Student: The target is nuclear receptor NHR-99, from unclassified Massilia, possibly just one domain of it.

Target sequence: MERNIAESLMQNAQELNSTLNKICQTIEKIEGEELKREMRSGVAMVMSEAYFRLMHPIIAAHPDLDPDIDQSSGKD

Starting nanobody: QVQLQESGGGLVQAGGSLRLSCAASGTISNIAGMGWYRQAPGKEREFVATILSNGSTGYADSVKGRFTISRDNAKNTVYLQMNSLKPEDTAVYYCAVLRRSRRNPNYLRGYWGQGTQVTVSS

Here is the predicted structure of the unmutated complex.
């Protein structure tokens, strides 16, 4: 995987996580308990799979793009 | 630096039950979710179940109705109650933890445990 592609995918994956957080919040406003439970299940699965299917392969290919790496700039 | 300790695996007859546990320690602030994946020989690691910090749970279709995920927030421990086990459930089960970055909560980082073997005999 070319580095510039990996960097773009990492940025896009972080935006996806931000959107998934907003979806989690919106789901809590659903009034029907059965539908709310179904949507909670869906978003929980998507969040888990988004990391382990998308971000994990990027970090495996380019370990220095790991957001948990302690850098001199202090970015996570 | 999240350390994960799985337990509860073993050999069980088809139709039986097992309860897996996974305790998280180390840098465990800001856990977004905890869950389980599994890997059978010659296959890719596959999603089993997850529970998010807000209590939402998700399950793979193949285990829905048979497996129940739960957590103890005080102990940072996730459990997987596995009922009505089938030979197809034979795999190494891996605890998975999603943690939010301390600087940017939109940055998720996942950690794997070492795995615990579950073997279901016919």
């Amino acid at each position: 995987m070319e580095r510039n592609i990996a960097e773009s995918l990492m940025q896009n994956a972080q935006e996806l996580n931000s959107t998934l957080n907003k979806i989690c919040q919106t789901i809590e406003k659903i009034e029907g308990e059965e539908l709310k439970r179904e949507m909670r299940s869906g978003v929980a699965m998507v969040m888990s799979e988004a990391y382990f299917r998308l971000m994990h392969p990027i970090i495996a290919a380019h370990p220095d793009l790991d957001p948990d790496i302690d850098q001199s700039s202090g970015k996570d | 630096q999240v350390q994960l300790q799985e337990s509860g695996g073993g050999l069980v007859q088809a139709g039986g039950s097992l309860r897996l546990s996974c305790a998280a320690s180390g840098t465990i602030s800001n856990i977004a979710g905890m869950g389980w994946y599994r890997q059978a020989p010659g296959k890719e690691r596959e999603f089993v179940a997850t529970i998010l910090s807000n209590g939402s749970t998700g399950y793979a279709d193949s285990v829905k109705g048979r497996f129940t995920i739960s957590r103890d927030n005080a102990k940072n421990t996730v459990y997987l109650q596995m009922n009505s086990l089938k030979p197809e459930d034979t795999a190494v089960y891996y605890c998975a933890v999603l943690r939010r970055s301390r600087r940017n909560p939109n940055y998720l980082r996942g950690y794997w445990g070492q795995g615990t073997q579950v073997t279901v005999s016919s």

Tutor: Every structure and outcome here comes from computation, with no affinity measured.

Student: The first trial is R100Y, numbering straight along each chain. The binder's R100, in CDR3, hydrogen-bonds to the target's N21. What happens to predicted affinity?

Tutor: It holds steady. Tyrosine also hydrogen-bonds to N21, so this contact apparently needs no positive charge. The starting design remains the running best.

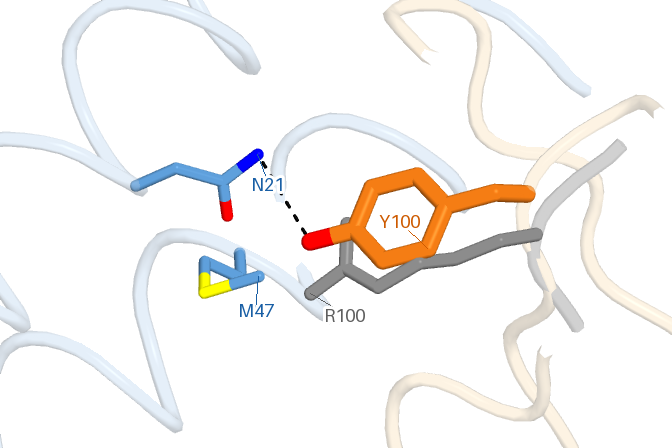
R100Y near the target's N21 and M47, with the old side chain gray, the new one orange and target residues blue. These views use one predicted model apiece and draw its polar contacts as dashes; the discussion ignores those that don't recur across predictions.

Student: G58, in CDR2, only grazes the target's S41 and A44. Can G58E be regarded as beneficial for engaging the target?

Tutor: No, it is predicted to be highly detrimental. The variant has no reliable docked arrangement, so its contacts are unknown. Glycine probably lets this part of the binder lie close to the target helix, leaving little room for a long, charged side chain.

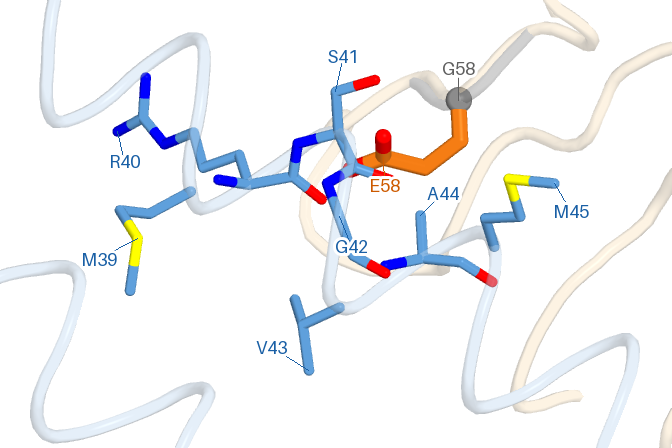
G58E laid onto the earlier design's pose, beside target residues M39 to M45.

Student: S101, in CDR3, makes no consistent contact with the target. True or false: compared with the running best, S101D changes binding very little.

Tutor: True, by the prediction. The aspartate sits near the target's D68, another negative charge, yet carries no evident penalty. Solvent or loop flexibility may soften the repulsion.

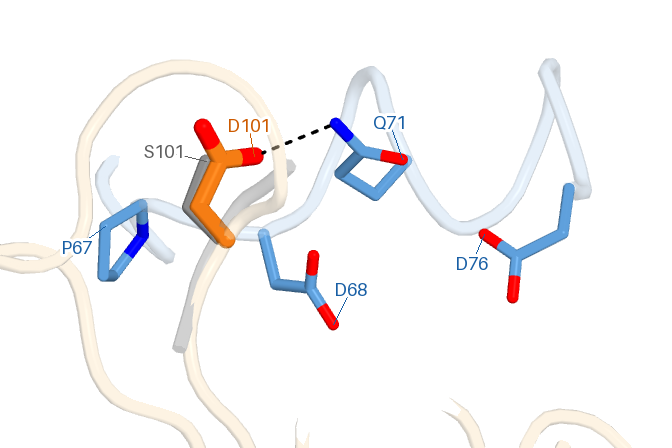
S101D with the target's P67, D68, Q71 and D76.

Student: N106, in CDR3, rests against the target's S18 and hydrogen-bonds to N21 and, through its backbone, to N17. Does the N106D variant bind more tightly than the running best?

Tutor: No, it is modelled to bind just as tightly. Aspartate has nearly the shape of asparagine and keeps all those contacts, which likely explains the tie.

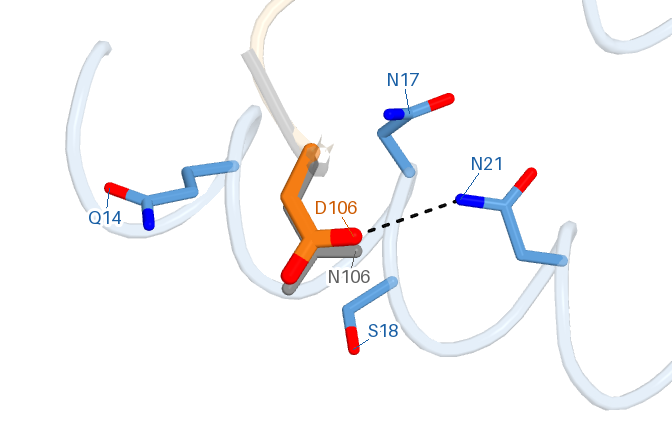
N106D beside the target's Q14, N17, S18 and N21.

Student: L98, in CDR3, lies against the target's S48, Y51 and F52. Does L98P make this a better binder?

Tutor: No, a worse one is predicted, and the complex cannot be placed with confidence. Proline would give up leucine's reach toward those aromatic rings and also constrain the backbone. Either could be responsible.

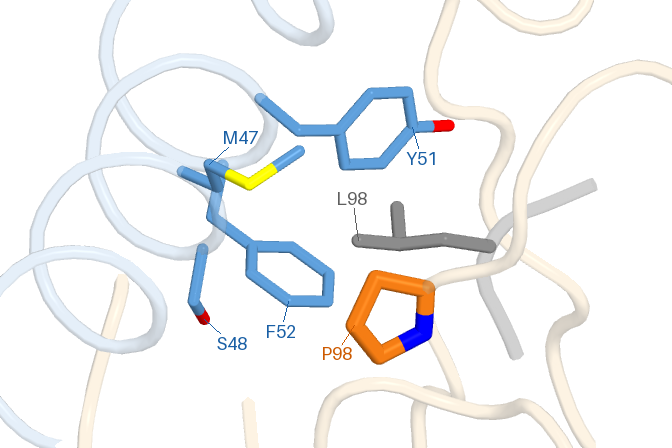
L98P facing the target's M47, S48, Y51 and F52.

Student: Y107, in CDR3, leans on the target's Q14 and P67. True or false: the Y107H variant would outperform the running best.

Tutor: False, the two are expected to tie. Histidine keeps both contacts and adds a hydrogen bond to Q14. A smaller ring seems sufficient here, and the extra bond brings no visible advantage.

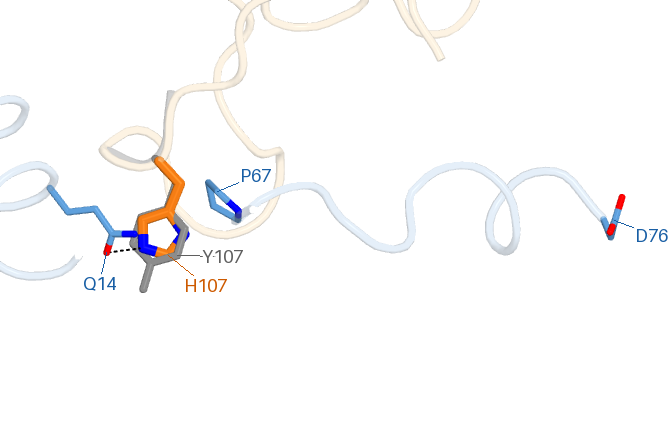
Y107H with the target's Q14, P67 and D76.

Student: The backbone of G110, in CDR3, hydrogen-bonds to the target's Y51. What happens to affinity when G110L is introduced?

Tutor: Predicted affinity falls, and the variant's placement becomes uncertain. Leucine may crowd the target's aromatic residues or disfavor the backbone shape that allows the bond to Y51.

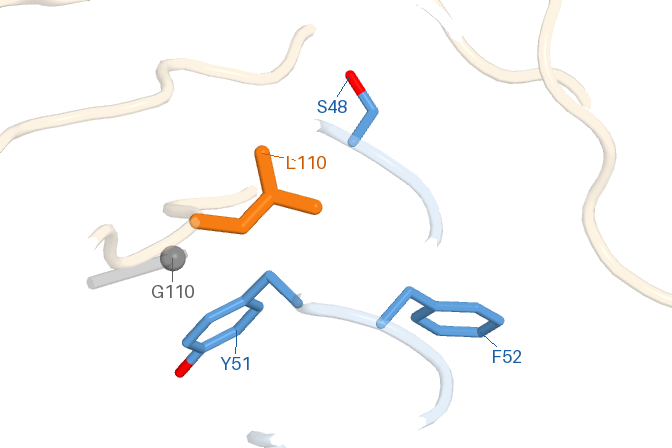
G110L near the target's S48, Y51 and F52.

Student: T50, in CDR2, sits against the target's A44 and S48. Is T50R beneficial for engagement?

Tutor: No, it is computed to be detrimental, with no trustworthy binding geometry. Threonine faces small residues at close range, where a long, charged arginine is probably hard to fit. The running best is still the starting design.

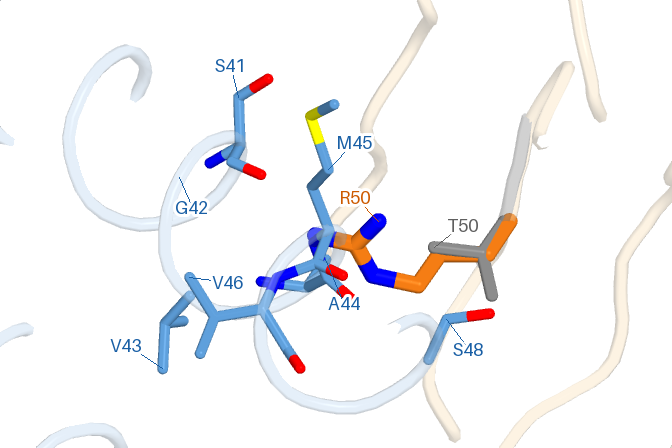
T50R laid onto the earlier design's pose, near the target's S41, A44, M45 and S48.

Student: S56, in CDR2, touches the target's R40. True or false: S56F changes binding very little.

Tutor: False; predicted binding improves greatly. Phenylalanine keeps the R40 contact and reaches the target's C24, E28 and V43. Its ring plausibly covers a patch that serine leaves open, including the nonpolar stems of the charged residues.

Elsewhere, the binder's R103 gains a salt bridge to the target's D70, and its Y107 meets I59. The binder's R45 loses a backbone hydrogen bond to R53, and its R109 stops resting on D68. S56F is carried forward into the running best.

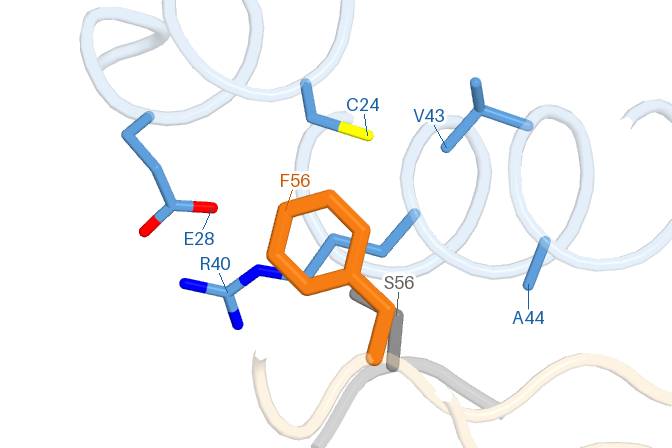
S56F among the target's C24, E28, R40, V43 and A44.

Student: R109, in CDR3, lies against the target's D66 and forms a salt bridge with it. Does the R109K variant bind more tightly than the running best?

Tutor: Yes, much more tightly in the prediction. Lysine forms salt bridges with both D66 and D68 of the target. The charge is unchanged, so its compact tip may simply fit this acidic loop better.

Nearby rearrangements may contribute too. The binder's R103 gains a backbone hydrogen bond to D68, its N106 settles against N17, and its Y107 gains L65 while leaving Q14. Its R99 loses a salt bridge to D68. The running best now carries S56F and R109K.

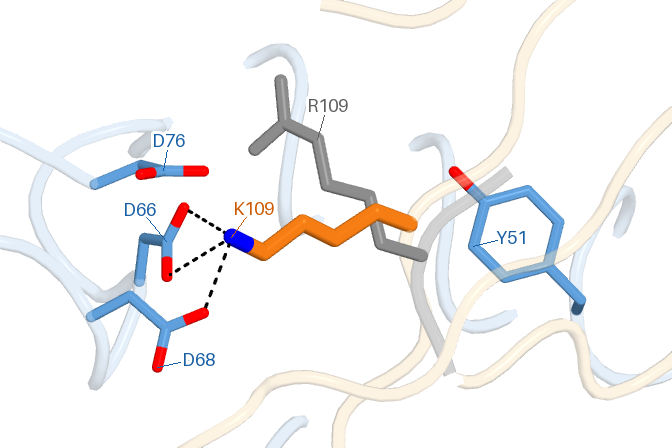
R109K with the target's Y51, D66, D68 and D76.

Student: In this running best, the binder's T50 touches the target's A44. Does T50I make it a better binder?

Tutor: No, it is predicted to be no different. Isoleucine contacts A44 and S48. Given the earlier arginine result, the site seems to accept a compact, branched side chain, with or without a hydroxyl. T50 stays.

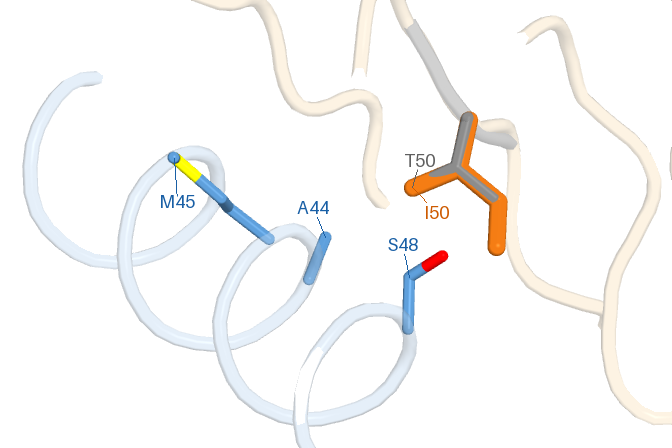
T50I facing the target's A44, M45 and S48.

Student: The binder's F56 covers the target's C24, E28, R40 and V43. True or false: the F56A variant would outperform the running best.

Tutor: False, it is expected to underperform by a wide margin. Alanine retains only R40, and the binder's N106 also loses its packing against N17. Being nonpolar is apparently not enough without the size to span the patch.

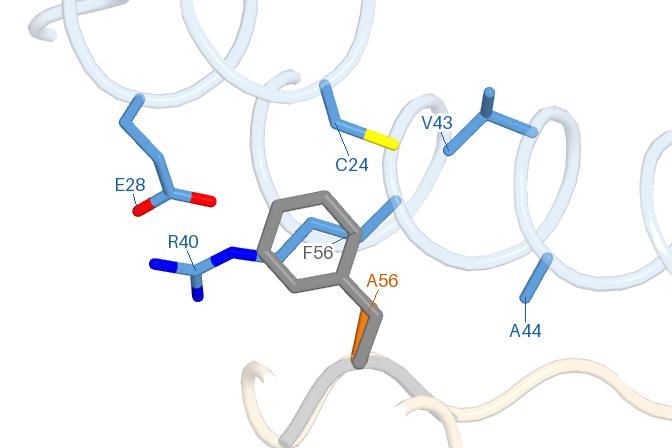
F56A with the target's C24, E28, R40, V43 and A44.

Student: R103, in CDR3, rests on the target's P67 and hydrogen-bonds to that residue's backbone, while its own backbone bonds to D68. What does R103K do to affinity?

Tutor: Modelled affinity holds steady. Lysine loses the bond to P67 but lies along P67 and D68 and keeps the backbone bond to D68. That suggests arginine's particular head group is dispensable here.

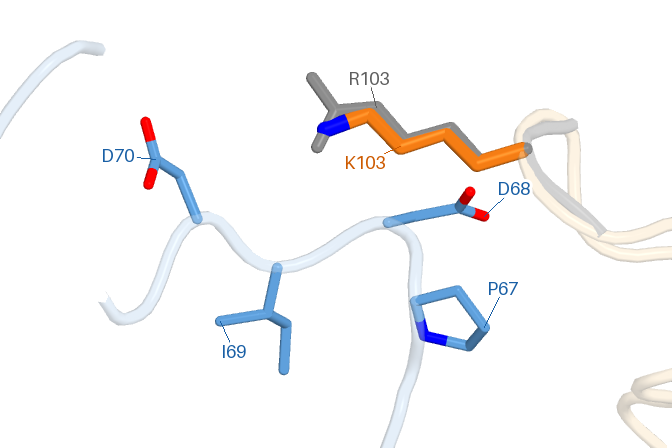
R103K beside the target's P67, D68, I69 and D70.

Student: T57, in CDR2, now only skims the target's R40, S41 and A44. Can T57L be regarded as beneficial?

Tutor: No, it is predicted to be inconsequential. Leucine has the same marginal contact. This side chain probably points away from the target, so added nonpolar bulk has nothing to cover.

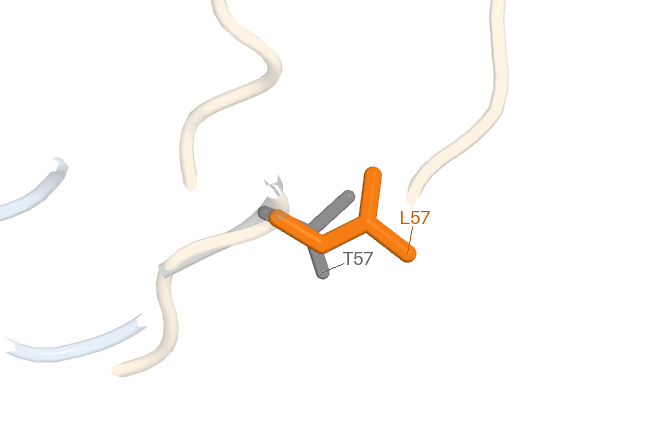
T57L, with no target residue close enough to be drawn.

Student: Back to the binder's F56, with its ring against the target's C24, E28, R40 and V43. True or false: F56S changes binding very little.

Tutor: False; computed binding deteriorates sharply. Serine touches only R40, and the binder's N106 again loses its packing against N17. This restores the starting residue while keeping K109, so the lysine does not appear to make up for the missing ring.

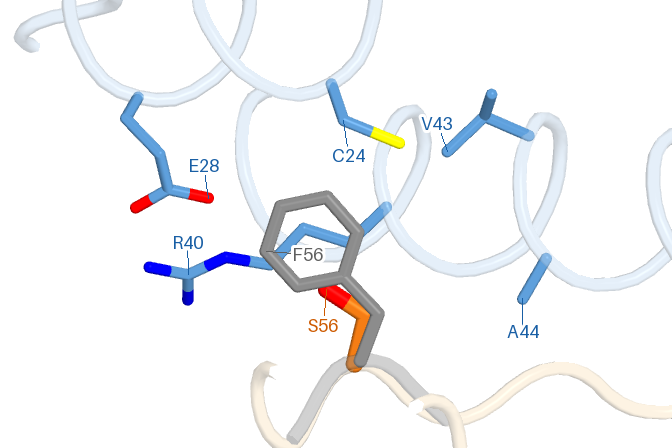
F56S with the target's C24, E28, R40, V43 and A44.

Student: L52, in CDR2, contacts the target's A44 and M47. Does the L52I variant bind more tightly than the running best?

Tutor: No, just as tightly, according to the prediction. Isoleucine keeps A44 and loses M47, suggesting that the M47 contact contributes little. L52 stays.

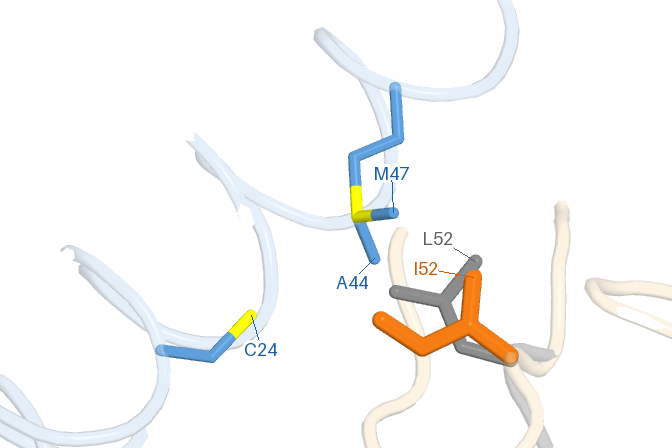
L52I near the target's C24, A44 and M47.

Student: The binder's N106 now nestles against the target's Q14, N17 and S18, with a backbone hydrogen bond to N17. Does N106T make this a better binder?

Tutor: No, it is predicted to make a worse one. Threonine touches and hydrogen-bonds to Q14 but loses N17 and S18. Aspartate was tolerated in the starting design, so shape may be what matters, with threonine's branch next to the backbone suiting this site less well.

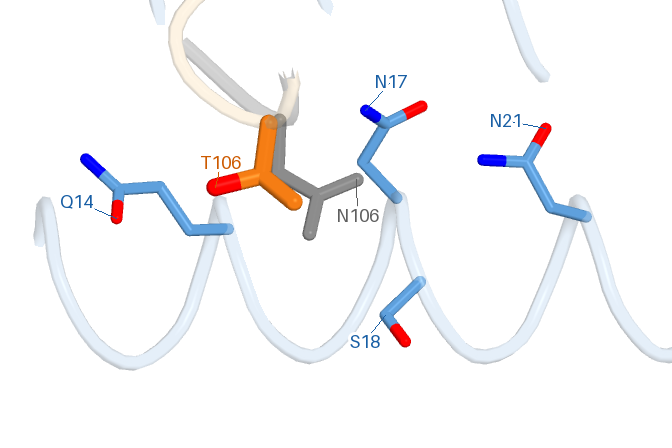
N106T beside the target's Q14, N17, S18 and N21.

Student: In the running best, the binder's S101 touches the target's P67 and hydrogen-bonds to D68. True or false: the S101R variant would outperform it.

Tutor: False, it is expected to underperform badly. Arginine lies against the target's D76 instead. The binder's R102 and R103 lose their backbone bonds to D68, and R103 loses its packing on P67. Its R99 regains the D68 salt bridge, Y107 regains Q14 and K109 rests against D66, but these evidently fail to compensate.

Although a positive charge might seem suited to an acidic loop, the bulk probably disrupts the close fit of CDR3. The smaller aspartate was tolerated, though at a stage when this position had no steady contact.

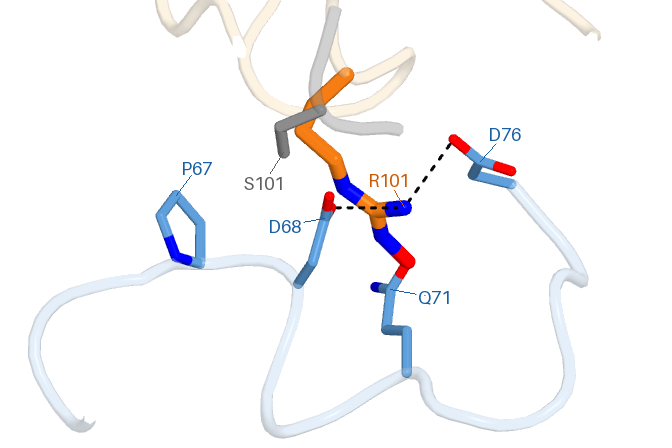
S101R with the target's P67, D68, Q71 and D76.

Student: Which design is best overall?

Tutor: The one carrying S56F and R109K, which has a confidently modelled interface and is predicted to bind far better than the start.

Final sequence: QVQLQESGGGLVQAGGSLRLSCAASGTISNIAGMGWYRQAPGKEREFVATILSNGFTGYADSVKGRFTISRDNAKNTVYLQMNSLKPEDTAVYYCAVLRRSRRNPNYLKGYWGQGTQVTVSS

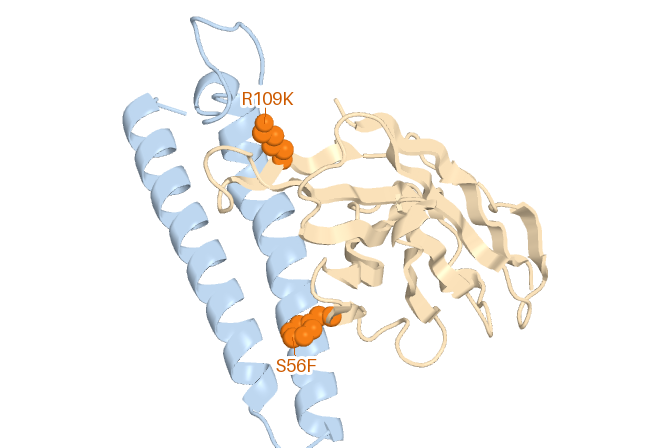
The whole final complex, with the target pale blue, the binder pale orange and the side chains of S56F and R109K as orange spheres.

Student: What does this target want from a binder?

Tutor: The predictions favor a large nonpolar side chain, here phenylalanine, at binder position 56, covering the target's C24, E28, R40 and V43. They also favor lysine over arginine at 109, pairing with the target's D66 and D68. A small serine at 101 appears to let CDR3 hug the target's P67 and D68, while an asparagine-like shape at 106 suits N17 and S18.

At the target's Y51 and F52, the predictions favor keeping the binder's L98 and G110. The framework residues Y37, F47 and W112 also contact the stretch from M45 to F52 of that target helix, though no trial tests them. Binder positions 52, 57, 100, 103 and 107 each tolerate the substitution tried without gain, and 50 accepts threonine or isoleucine.

The modelled results argue against shrinking position 56, against proline at 98 and against threonine at 106. They also disfavor added bulk where the binder seems to sit close to the target: arginine at 50 or 101, glutamate at 58 and leucine at 110.